Side-chain swaps in an antibody against peptidoglycan-recognition protein SB2

The target was the amidase domain of Drosophila simulans peptidoglycan-recognition protein SB2: PVRLIIIHHTVTAPCFNPHQCQLVLRQIRADHMRRKFRDIGYNFLIGGDGRIYEGLGFGIRGEHAPRYNSQSIGIAFIGNFQTGLPPSQMLQAARTLIQIAVQRRQVSPNYSLVGHCQTKATACPG

The starting binder was an antibody Fv: VH: QVQLVQSGAEVKKPGASVKVSCKASGYTFTSYPINWMRQAPGQGLEWMGWINLKINFTTYADKFQGRVTFTLDTSISTAYMELSRLRSDDTAVYYCAREVFLEEQDASYFDIWGQGTLVTVSS VL: DVVMTQSPLSLPVTLGQPASISCRSSQSLVYSGGNNLLHWYLQKPGQSPQLLIYLASNRASGVPDRFSGSGSGTDFTLKISRVEAEDVGVYYCMQILDSPATFGQGTKLEIK

Co-folded model of the target and the binder:
């Protein structure tokens, strides 16, 4: 099990139903493949509809945070949340996903939860 | 000027512990991870682990898990590596190094190394 | 773990002649944007390692232009166009794609 959960936001248009969110996932995957990733870089994504969408899933090393990918699960909120928190349904979905990950022994019960900017060597707002 | 200055050489008996200090100056200590390496006499470099000060996240190389501890005193910009239950094959020069992240390239490397601390373990 | 294999392990060279050191990784070091996350260090006698080349081909600040790096994927080369006395030491390739960081065995460059 990994000891780190890294929270991202995609800085993309939001989505509010499964149809929209699957389209956004395809767009994100395409963008990441242009950047030479093997697939979408996040393990899971959370839509504005409060649903959990599978990126790479459990058990596959992500490409979302250099130096941390093998020791972490990357969870991305779909949308732009640089200045504000995601809506409560998205936050609840994240909590639920983390509970599932711990129950399935994919994440250690004593995990650390951090934002992506906190993993970098530079100063980090918020 | 960016520097990492390590504590002086130590002679220890098997079974003891050693604590090596690494004092940083010339930069914002908490903004850059510290990596620890060692080099046995006549041998190559071996990574021991790292600590990311911003998120207080530490990883130890499997070989050292259970015997090594990294700690910090941010008030004096100093990182510490403590290795316990020393054996004669722990005789080595121990290095700390600052890790720099290149944001546009998503890449890291070690830009500044301490001068090294010789730890001799002899029976 | 990514295994880094250098050759040769010992490299005697006549002053003024070129030198070449090979490094192979057990898996591709290509990452985001096509960058090769392979770095070269020199450890001069009695000193700590110092960065020479980062991202396979970029010279670190203050490194003379007689040093160059090349390669991609799993095969990398460090070249010195004309060896000088100050180039004596042990050269290491290193990757830090993820944890753990790993080094090649080292190549000891000596003047004949």
């Amino acid at each position: 099990p990994v000891r780190l959960i890294i929270i991202h936001h995609t800085v993309t248009a939001p989505c509010f139903n499964p149809h929209q969110c699957q389209l956004v996932l395809r767009q994100i995957r395409a963008d990441h493949m242009r950047r030479k990733f093997r697939d979408i870089g996040y393990n899971f994504l959370i839509g504005g509809d409060g649903r959990i969408y599978e990126g790479l899933g459990f058990g596959i090393r992500g490409e979302h945070a250099p130096r941390y990918n093998s020791q972490s699960i990357g969870i991305a909120f779909i949308g732009n949340f640089q200045t504000g928190l995601p809506p409560s349904q998205m936050l609840q979905a994240a909590r639920t996903l983390i509970q599932i990950a711990v129950q399935r022994r994919q994440v250690s019960p004593n995990y650390s939860l951090v934002g992506h900017c906190q993993t970098k060597a530079t100063a980090c707002p918020g | 000027q960016v520097q990492l200055v390590q504590s002086g050489a130590e002679v220890k008996k098997p079974g003891a512990s050693v604590k090596v200090s690494c004092k940083a100056s010339g930069y914002t200590f908490t903004s850059y991870p510290i990596n620890w390496m060692r080099q046995a006499p006549g041998q190559g470099l071996e990574w021991m682990g790292w600590i990311n000060l911003k998120i207080n996240f530490t990883t130890y190389a499997d070989k050292f898990q259970g015997r090594v501890t990294f700690t910090l005193d941010t008030s004096i910009s100093t990182a510490y590596m403590e290795l316990s239950r020393l054996r004669s094959d722990d005789t080595a020069v121990y290095y700390c190094a600052r890790e720099v992240f290149l944001e546009e390239q998503d890449a890291s490397y070690f830009d500044i190394w301490g001068q090294g601390t010789l730890v001799t373990v002899s029976s | 773990d990514v295994v880094m294999t250098q050759s040769p392990l010992s490299l005697p060279v006549t002053l003024g002649q070129p030198a070449s050191i090979s490094c192979r990784s057990s898996q591709s070091l290509v990452y985001s944007g096509g960058n090769n996350l392979l770095h070269w260090y020199l450890q001069k006698p009695g000193q700590s390692p110092q960065l020479l080349i980062y991202l396979a081909s970029n010279r670190a600040s203050g490194v003379p232009d007689r040093f160059s790096g090349s390669g991609s994927g799993t095969d990398f080369t460090l070249k010195i166009s004309r060896v000088e006395a100050e180039d004596v030491g042990v050269y290491y390739c290193m990757q830090i794609l993820d944890s753990p960081a790993t080094f090649g065995q080292g190549t000891k460059l000596e003047i004949k």

The site consisted mostly of loops. Target R67 lay between the two antibody chains, the heavy chain reached R3 and the stretch from V114 to T122, and the light chain reached R35, F37 and R61. Binder residues carry H: or L: for heavy or light chain, target residues have no prefix, and numbering is sequential along each chain. All structures and outcomes here were computed, not measured.

In trial 1, the H:K54T variant's predicted grip was about as tight as before. In CDR-H2, lysine had hydrogen-bonded to the T122 backbone, whereas the shorter threonine only grazed Q118. A new salt bridge from H:D106 to K120 may have compensated. The swap was not kept.

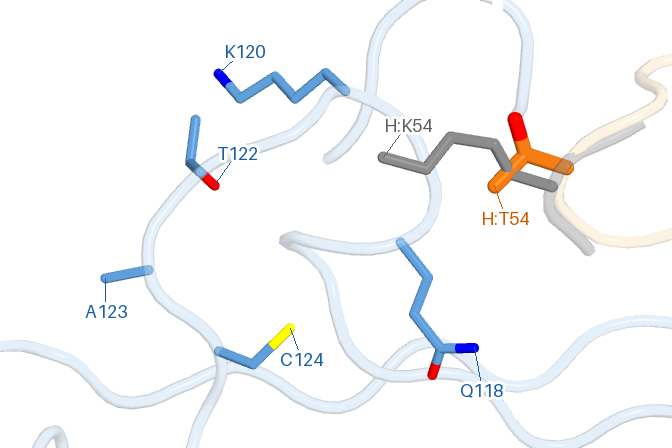
H:K54T near Q118 and T122, with the old side chain gray, the new one orange and target residues blue. Throughout, dashed lines are the polar contacts of just the one model drawn; a bond that most other predictions lack is treated as absent in the text.

Trial 2 combined H:F101Y, H:E104G and L:L37F, and the computed verdict was neutral for binding. The ring at H:101 in CDR-H3 traded P66 for A121, while L:F37 picked up P66, suggesting an even exchange. H:104 had no steady contact either way. The starting design stayed.

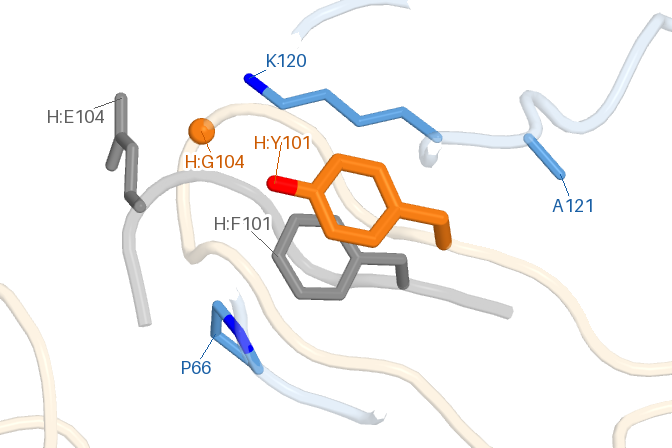
H:F101Y and H:E104G, with P66, K120 and A121.

With H:S31Y, H:T58E, H:S108E and L:Y31H in trial 3, predicted binding went down. Histidine in CDR-L1 lacked the tyrosine's hydrogen bond to N69 and its packing against E63. Those losses may have outweighed a salt bridge from H:E108 to K120, and the set was dropped.

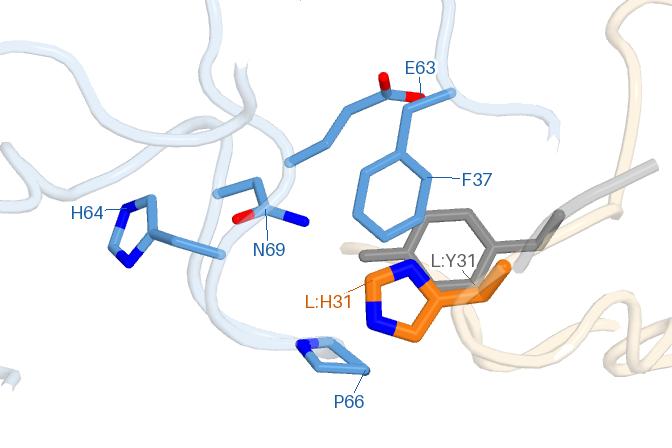
L:Y31H among F37, E63, P66 and N69.

Binding after trial 4's H:S31D, H:K54R, L:I96M and L:P100T was predicted to be slightly stronger. H:D31 in CDR-H1 formed a backbone-to-backbone hydrogen bond with T122. Arginine, whose broad tip suits exposed carbonyls, exchanged the lysine's T122 bond for the backbones of C117 and K120. L:M96 still rested against R67, which L:T100 only brushed. This became the best design so far.

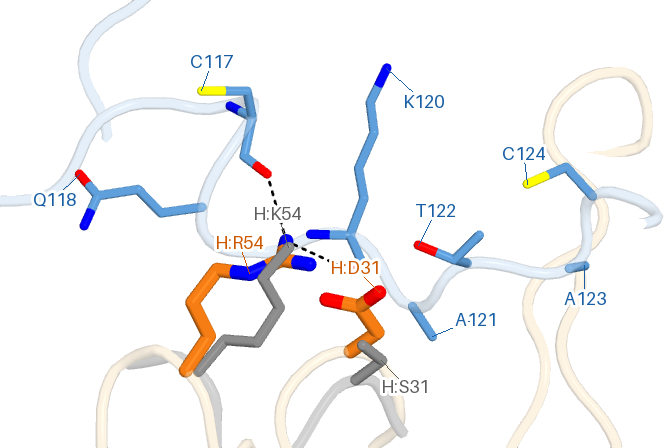
H:K54R and H:S31D beside C117, K120 and T122.

Introducing H:D106M in trial 5 left predicted affinity about the same. Both side chains lay against P66, so the charge here seemed to matter little at this stage. Aspartate stayed.

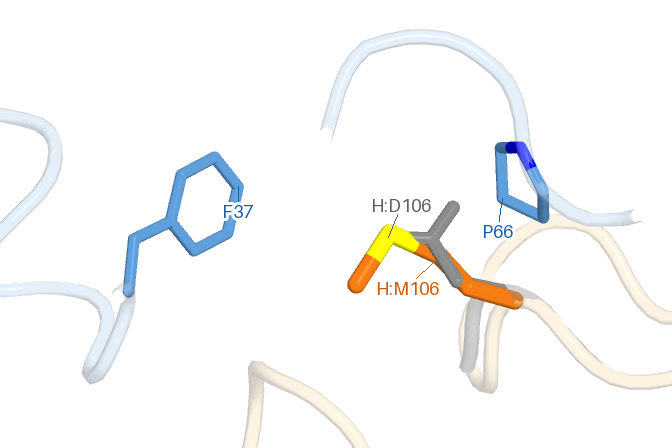
H:D106M with F37 and P66.

Trial 6's variant, with H:N52L, H:R54L, H:S108E and L:Y31I, had a far looser predicted grip and was discarded. It could not be placed reliably, so its contacts were unknown. The aliphatic replacements, however, could not supply the former side-chain hydrogen bonds to Y68, N69 and the backbone around T119.

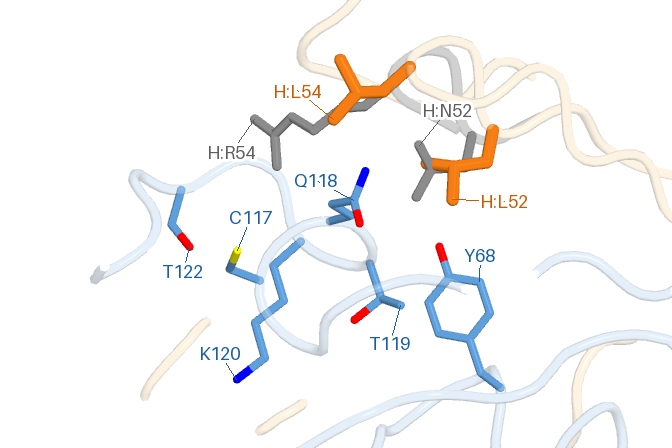
H:N52L and H:R54L, with Y68, C117, T119 and K120.

Trial 7 brought H:F101Y, L:G33Y and L:S99A, together computed to stabilize binding. L:Y33 kept glycine's backbone bond to R35 and added packing and another hydrogen bond, as suits a polar ring beside arginine. H:Y101 gained a backbone bond with A121, while L:A99 gave up serine's bonds to S70 and Q71. Since H:F101Y had appeared in a neutral set, L:Y33 was a plausible, though unproven, contributor. All three were carried forward.

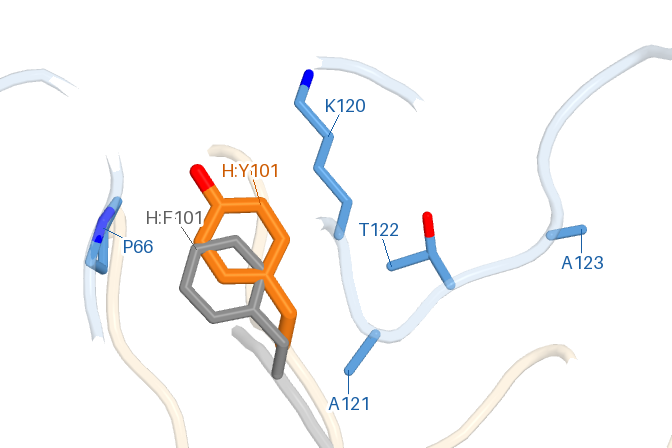
H:F101Y beside P66, K120 and A121.

With H:D31I, H:T58Y, H:D106E and L:A99E in trial 8, modelled binding fell. H:I31 kept its packing but lost the T122 backbone bond, and H:N52 and H:R54 lost bonds nearby, suggesting a less settled hold on that stretch. The new glutamates also shed packing against P66 and Q71. None was kept.

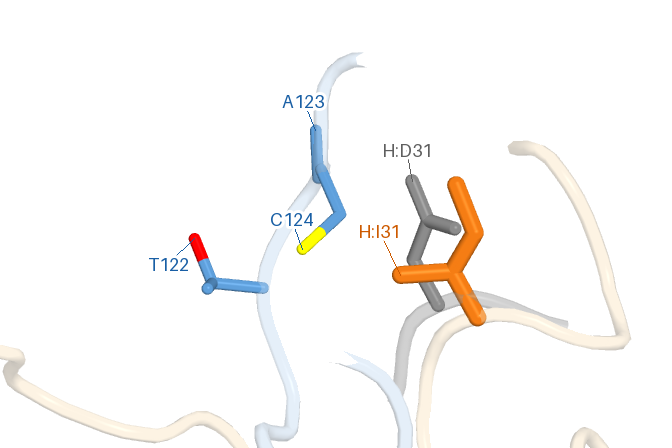
H:D31I beside T122, A123 and C124.

Binding after H:S108N in trial 9 was predicted to be stronger, and the swap was kept. Serine at this CDR-H3 position had no steady contact, and asparagine merely skimmed P66, R67 and A121. The gain belonged to this swap alone, but the contacts did not explain it.

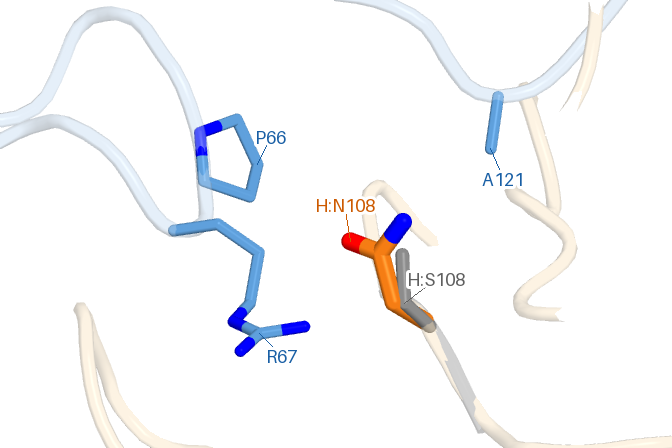
H:S108N near P66, R67 and A121.

Introducing H:F57E, H:E99D, H:Y101M and L:Y31L in trial 10 sharply lowered predicted affinity and left no trustworthy structure. The rejected set removed three aromatic rings, including the one covering R3, L4, Y68 and Q71, and shortened the acid paired with R67. Any of these could have mattered.

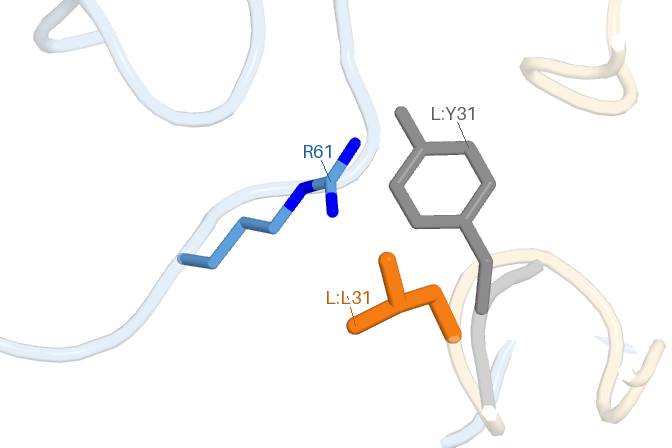
L:Y31L with R61, the old binder overlaid on the new pose.

Trial 11's variant, with H:N56R, H:Y109L, L:L37V and L:A101S, had a slightly tighter predicted grip. Only L:S101 in CDR-L3 made steady contact, offering R67 a hydroxyl that alanine lacked. H:N35 also bonded to R67 and H:E99 packed against it, so better enclosure of that arginine may have helped. All four were kept.

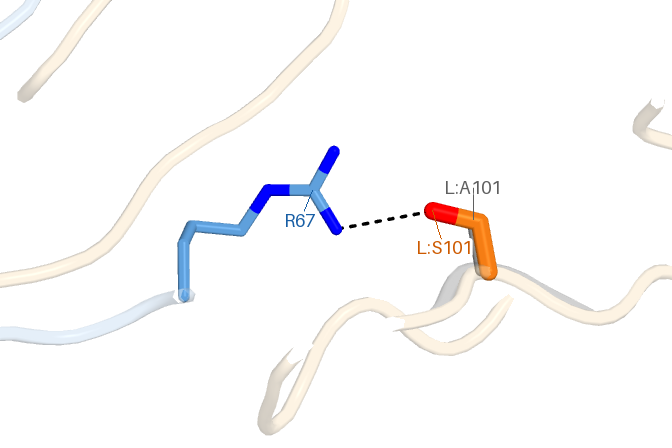
L:A101S beside R67.

Trial 12 combined H:W50D, H:I55M, H:E99Y and L:D98W, and the computed verdict was strongly destabilizing for binding. The R67 salt bridge moved from H:99 to H:50, at the cost of tryptophan's packing against R67 and Y68. L:W98 merely leaned on R61, where aspartate had made a salt bridge amid hydrogen bonds to R67, N69 and S70. Methionine's wider contacts apparently could not compensate, and the set was dropped.

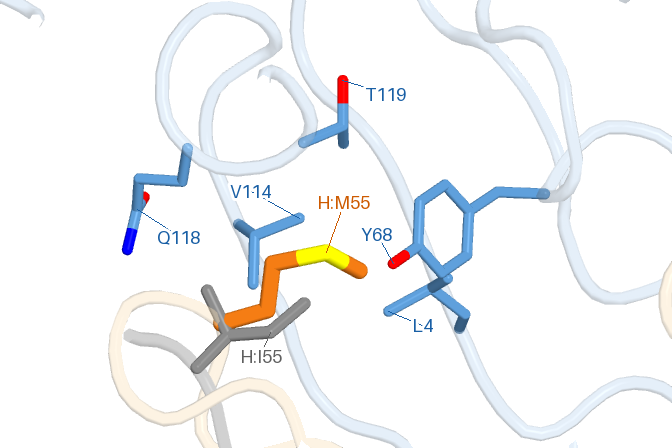
H:I55M among L4, Y68, V114 and Q118.

With H:I55F, H:T58Y, H:T59Y and L:D98L in trial 13, predicted binding went down. Phenylalanine touched more of the target than isoleucine had, but the threonines' hydrogen bonds to R3 and Q71 vanished, along with most of the L:D98 network. Added bulk again seemed a poor trade for polar contacts, and nothing was kept.

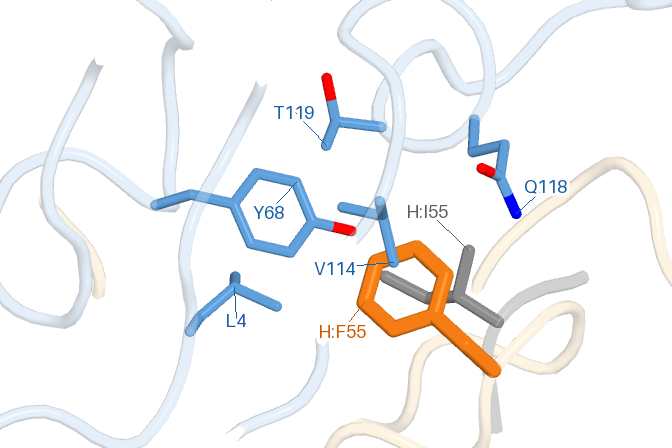
H:I55F among L4, Y68, V114 and Q118.

Binding after trial 14's H:T59Q and L:S32F was predicted to be far weaker, so both were discarded. Each replaced a small hydroxyl side chain and lost its hydrogen bond, to Q71 and R35 respectively. L:F32 spread across F37, E63, H64 and P66, perhaps nudging the antibody out of position.

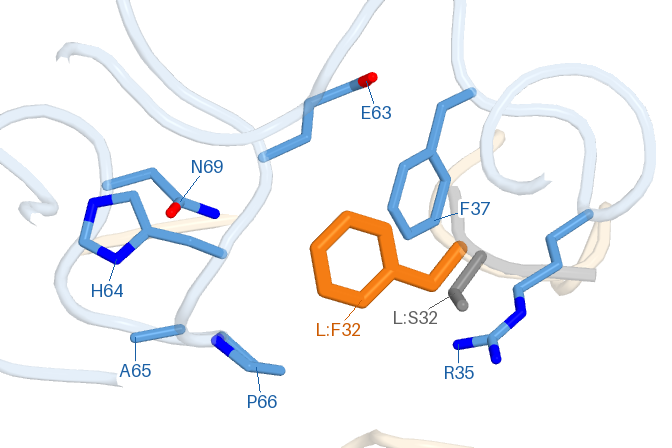
L:S32F with R35, F37, E63, H64 and P66.

Introducing H:V100T and H:E104R in trial 15 slightly raised predicted affinity, and both CDR-H3 swaps joined the best design so far. H:100 still only grazed A121 and H:104 still had no steady partner, so the contacts offered no explanation.

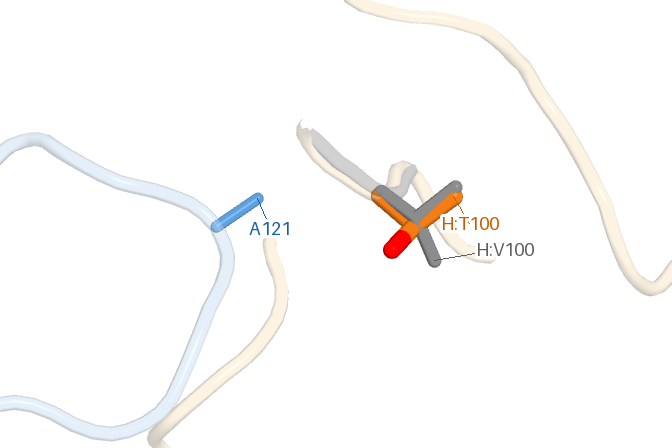
H:V100T near A121.

Trial 16's variant, with H:D31Y, H:R54D, L:D98E and L:S101Y, had a far looser predicted grip and was dropped. Its placement was too uncertain to read contacts from. Aspartate could not donate the arginine's hydrogen bonds, and the larger light-chain residues may have crowded the R67 loop.

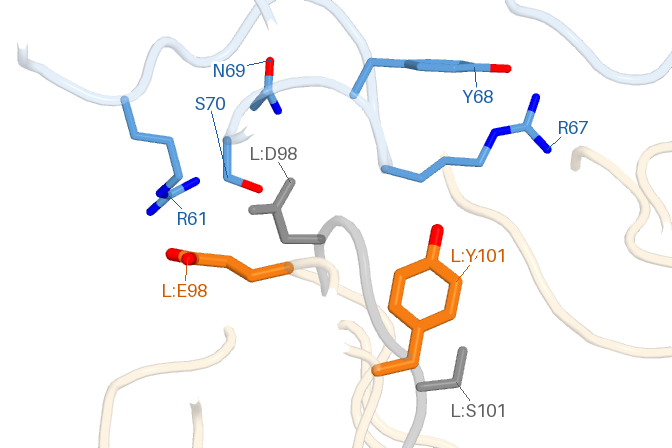
L:D98E and L:S101Y, with R61, R67, N69 and S70.

Trial 17 brought H:D31S, H:R54F, H:N108T and L:Y33N, together computed to destabilize binding greatly. H:F54 still lay against Q118 but made none of arginine's bonds to the target backbone. The other three positions kept only glancing contacts, suggesting losses across the site. The set was rejected.

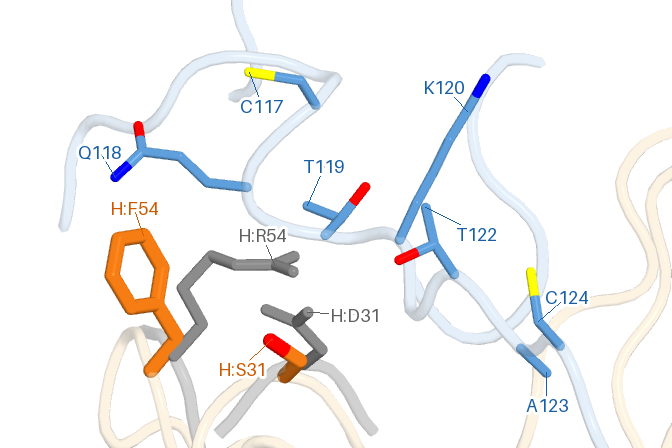
H:R54F and H:D31S, with C117, Q118, K120 and T122.

With H:D31S, H:T100V, L:Y31L and L:Y33D in trial 18, modelled binding fell. H:S31 again lost the T122 bond, and L:L31 retained only P66 of the tyrosine's partners. L:D33 formed a salt bridge with R35 in place of ring packing, apparently too little to offset the losses. None was kept.

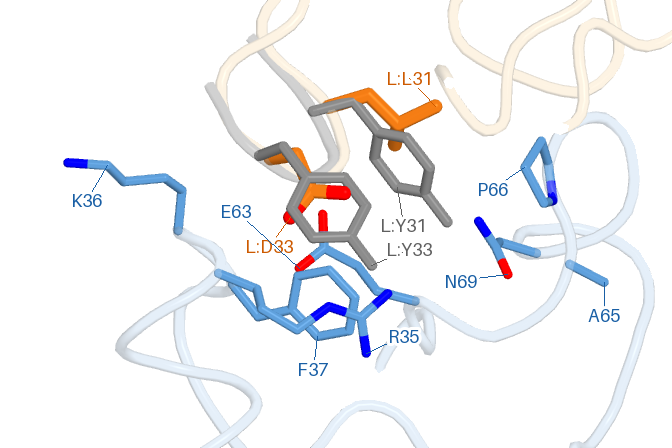
L:Y31L and L:Y33D, with R35, F37, P66 and N69.

Binding after H:I55E in trial 19 was predicted to be weaker, so isoleucine stayed. Glutamate still touched V114 and hydrogen-bonded to Q118, but the H:N52 bond to T119 and the L:D98 salt bridge to R61 disappeared. A charge was probably costly beside nonpolar V114.

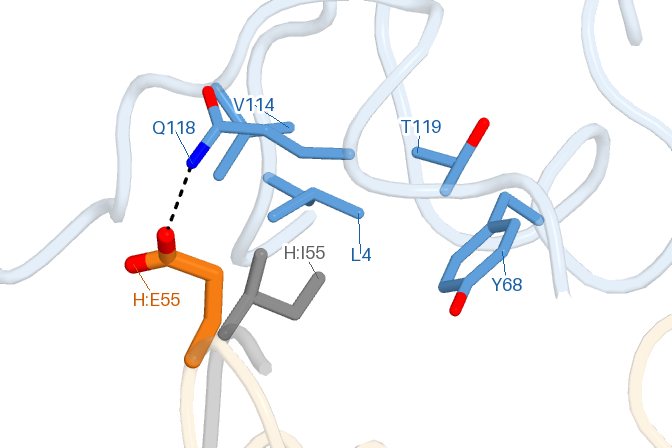
H:I55E among L4, Y68, V114, Q118 and T119.

The overall best design came from trial 15: VH: QVQLVQSGAEVKKPGASVKVSCKASGYTFTDYPINWMRQAPGQGLEWMGWINLRIRFTTYADKFQGRVTFTLDTSISTAYMELSRLRSDDTAVYYCARETYLERQDANLFDIWGQGTLVTVSS VL: DVVMTQSPLSLPVTLGQPASISCRSSQSLVYSYGNNVLHWYLQKPGQSPQLLIYLASNRASGVPDRFSGSGSGTDFTLKISRVEAEDVGVYYCMQMLDATSTFGQGTKLEIK

It carried the swaps from trials 4, 7, 9, 11 and 15 and was predicted to bind far better than the start, with moderate confidence in its modelled interface.

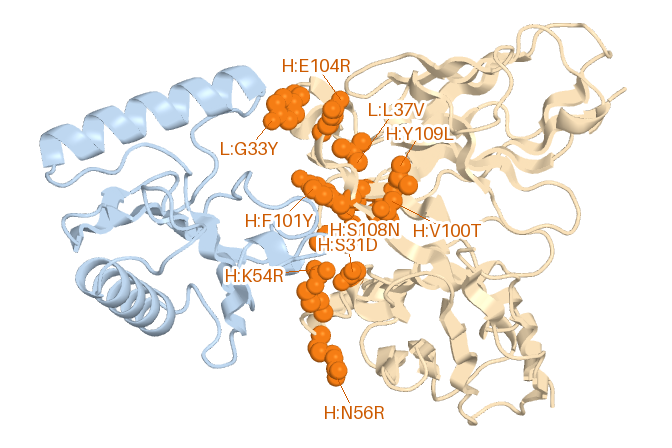
The final complex, with the target pale blue, the binder pale orange and changed side chains as orange spheres.

The predictions favored a binder that surrounded R67 with an acid at H:99, an aromatic ring at H:50 and small polar side chains at H:35, H:108 and L:101. Along the stretch from V114 to T122, they favored hydrogen bonds to the target backbone from H:D31, H:N52, H:R54 and H:Y101, with nonpolar isoleucine at H:55. On the light chain, they favored aspartate at L:98 facing R61 and S70, and tyrosines at L:31 and L:33 against P66 and R35. Most of these preferences were inferred from grouped swaps, with only H:108 and H:55 resting on single swaps that changed the outcome. The changes to avoid were an acid at H:55, bulk at L:32 together with H:59, and extra packing gained at the expense of established polar networks.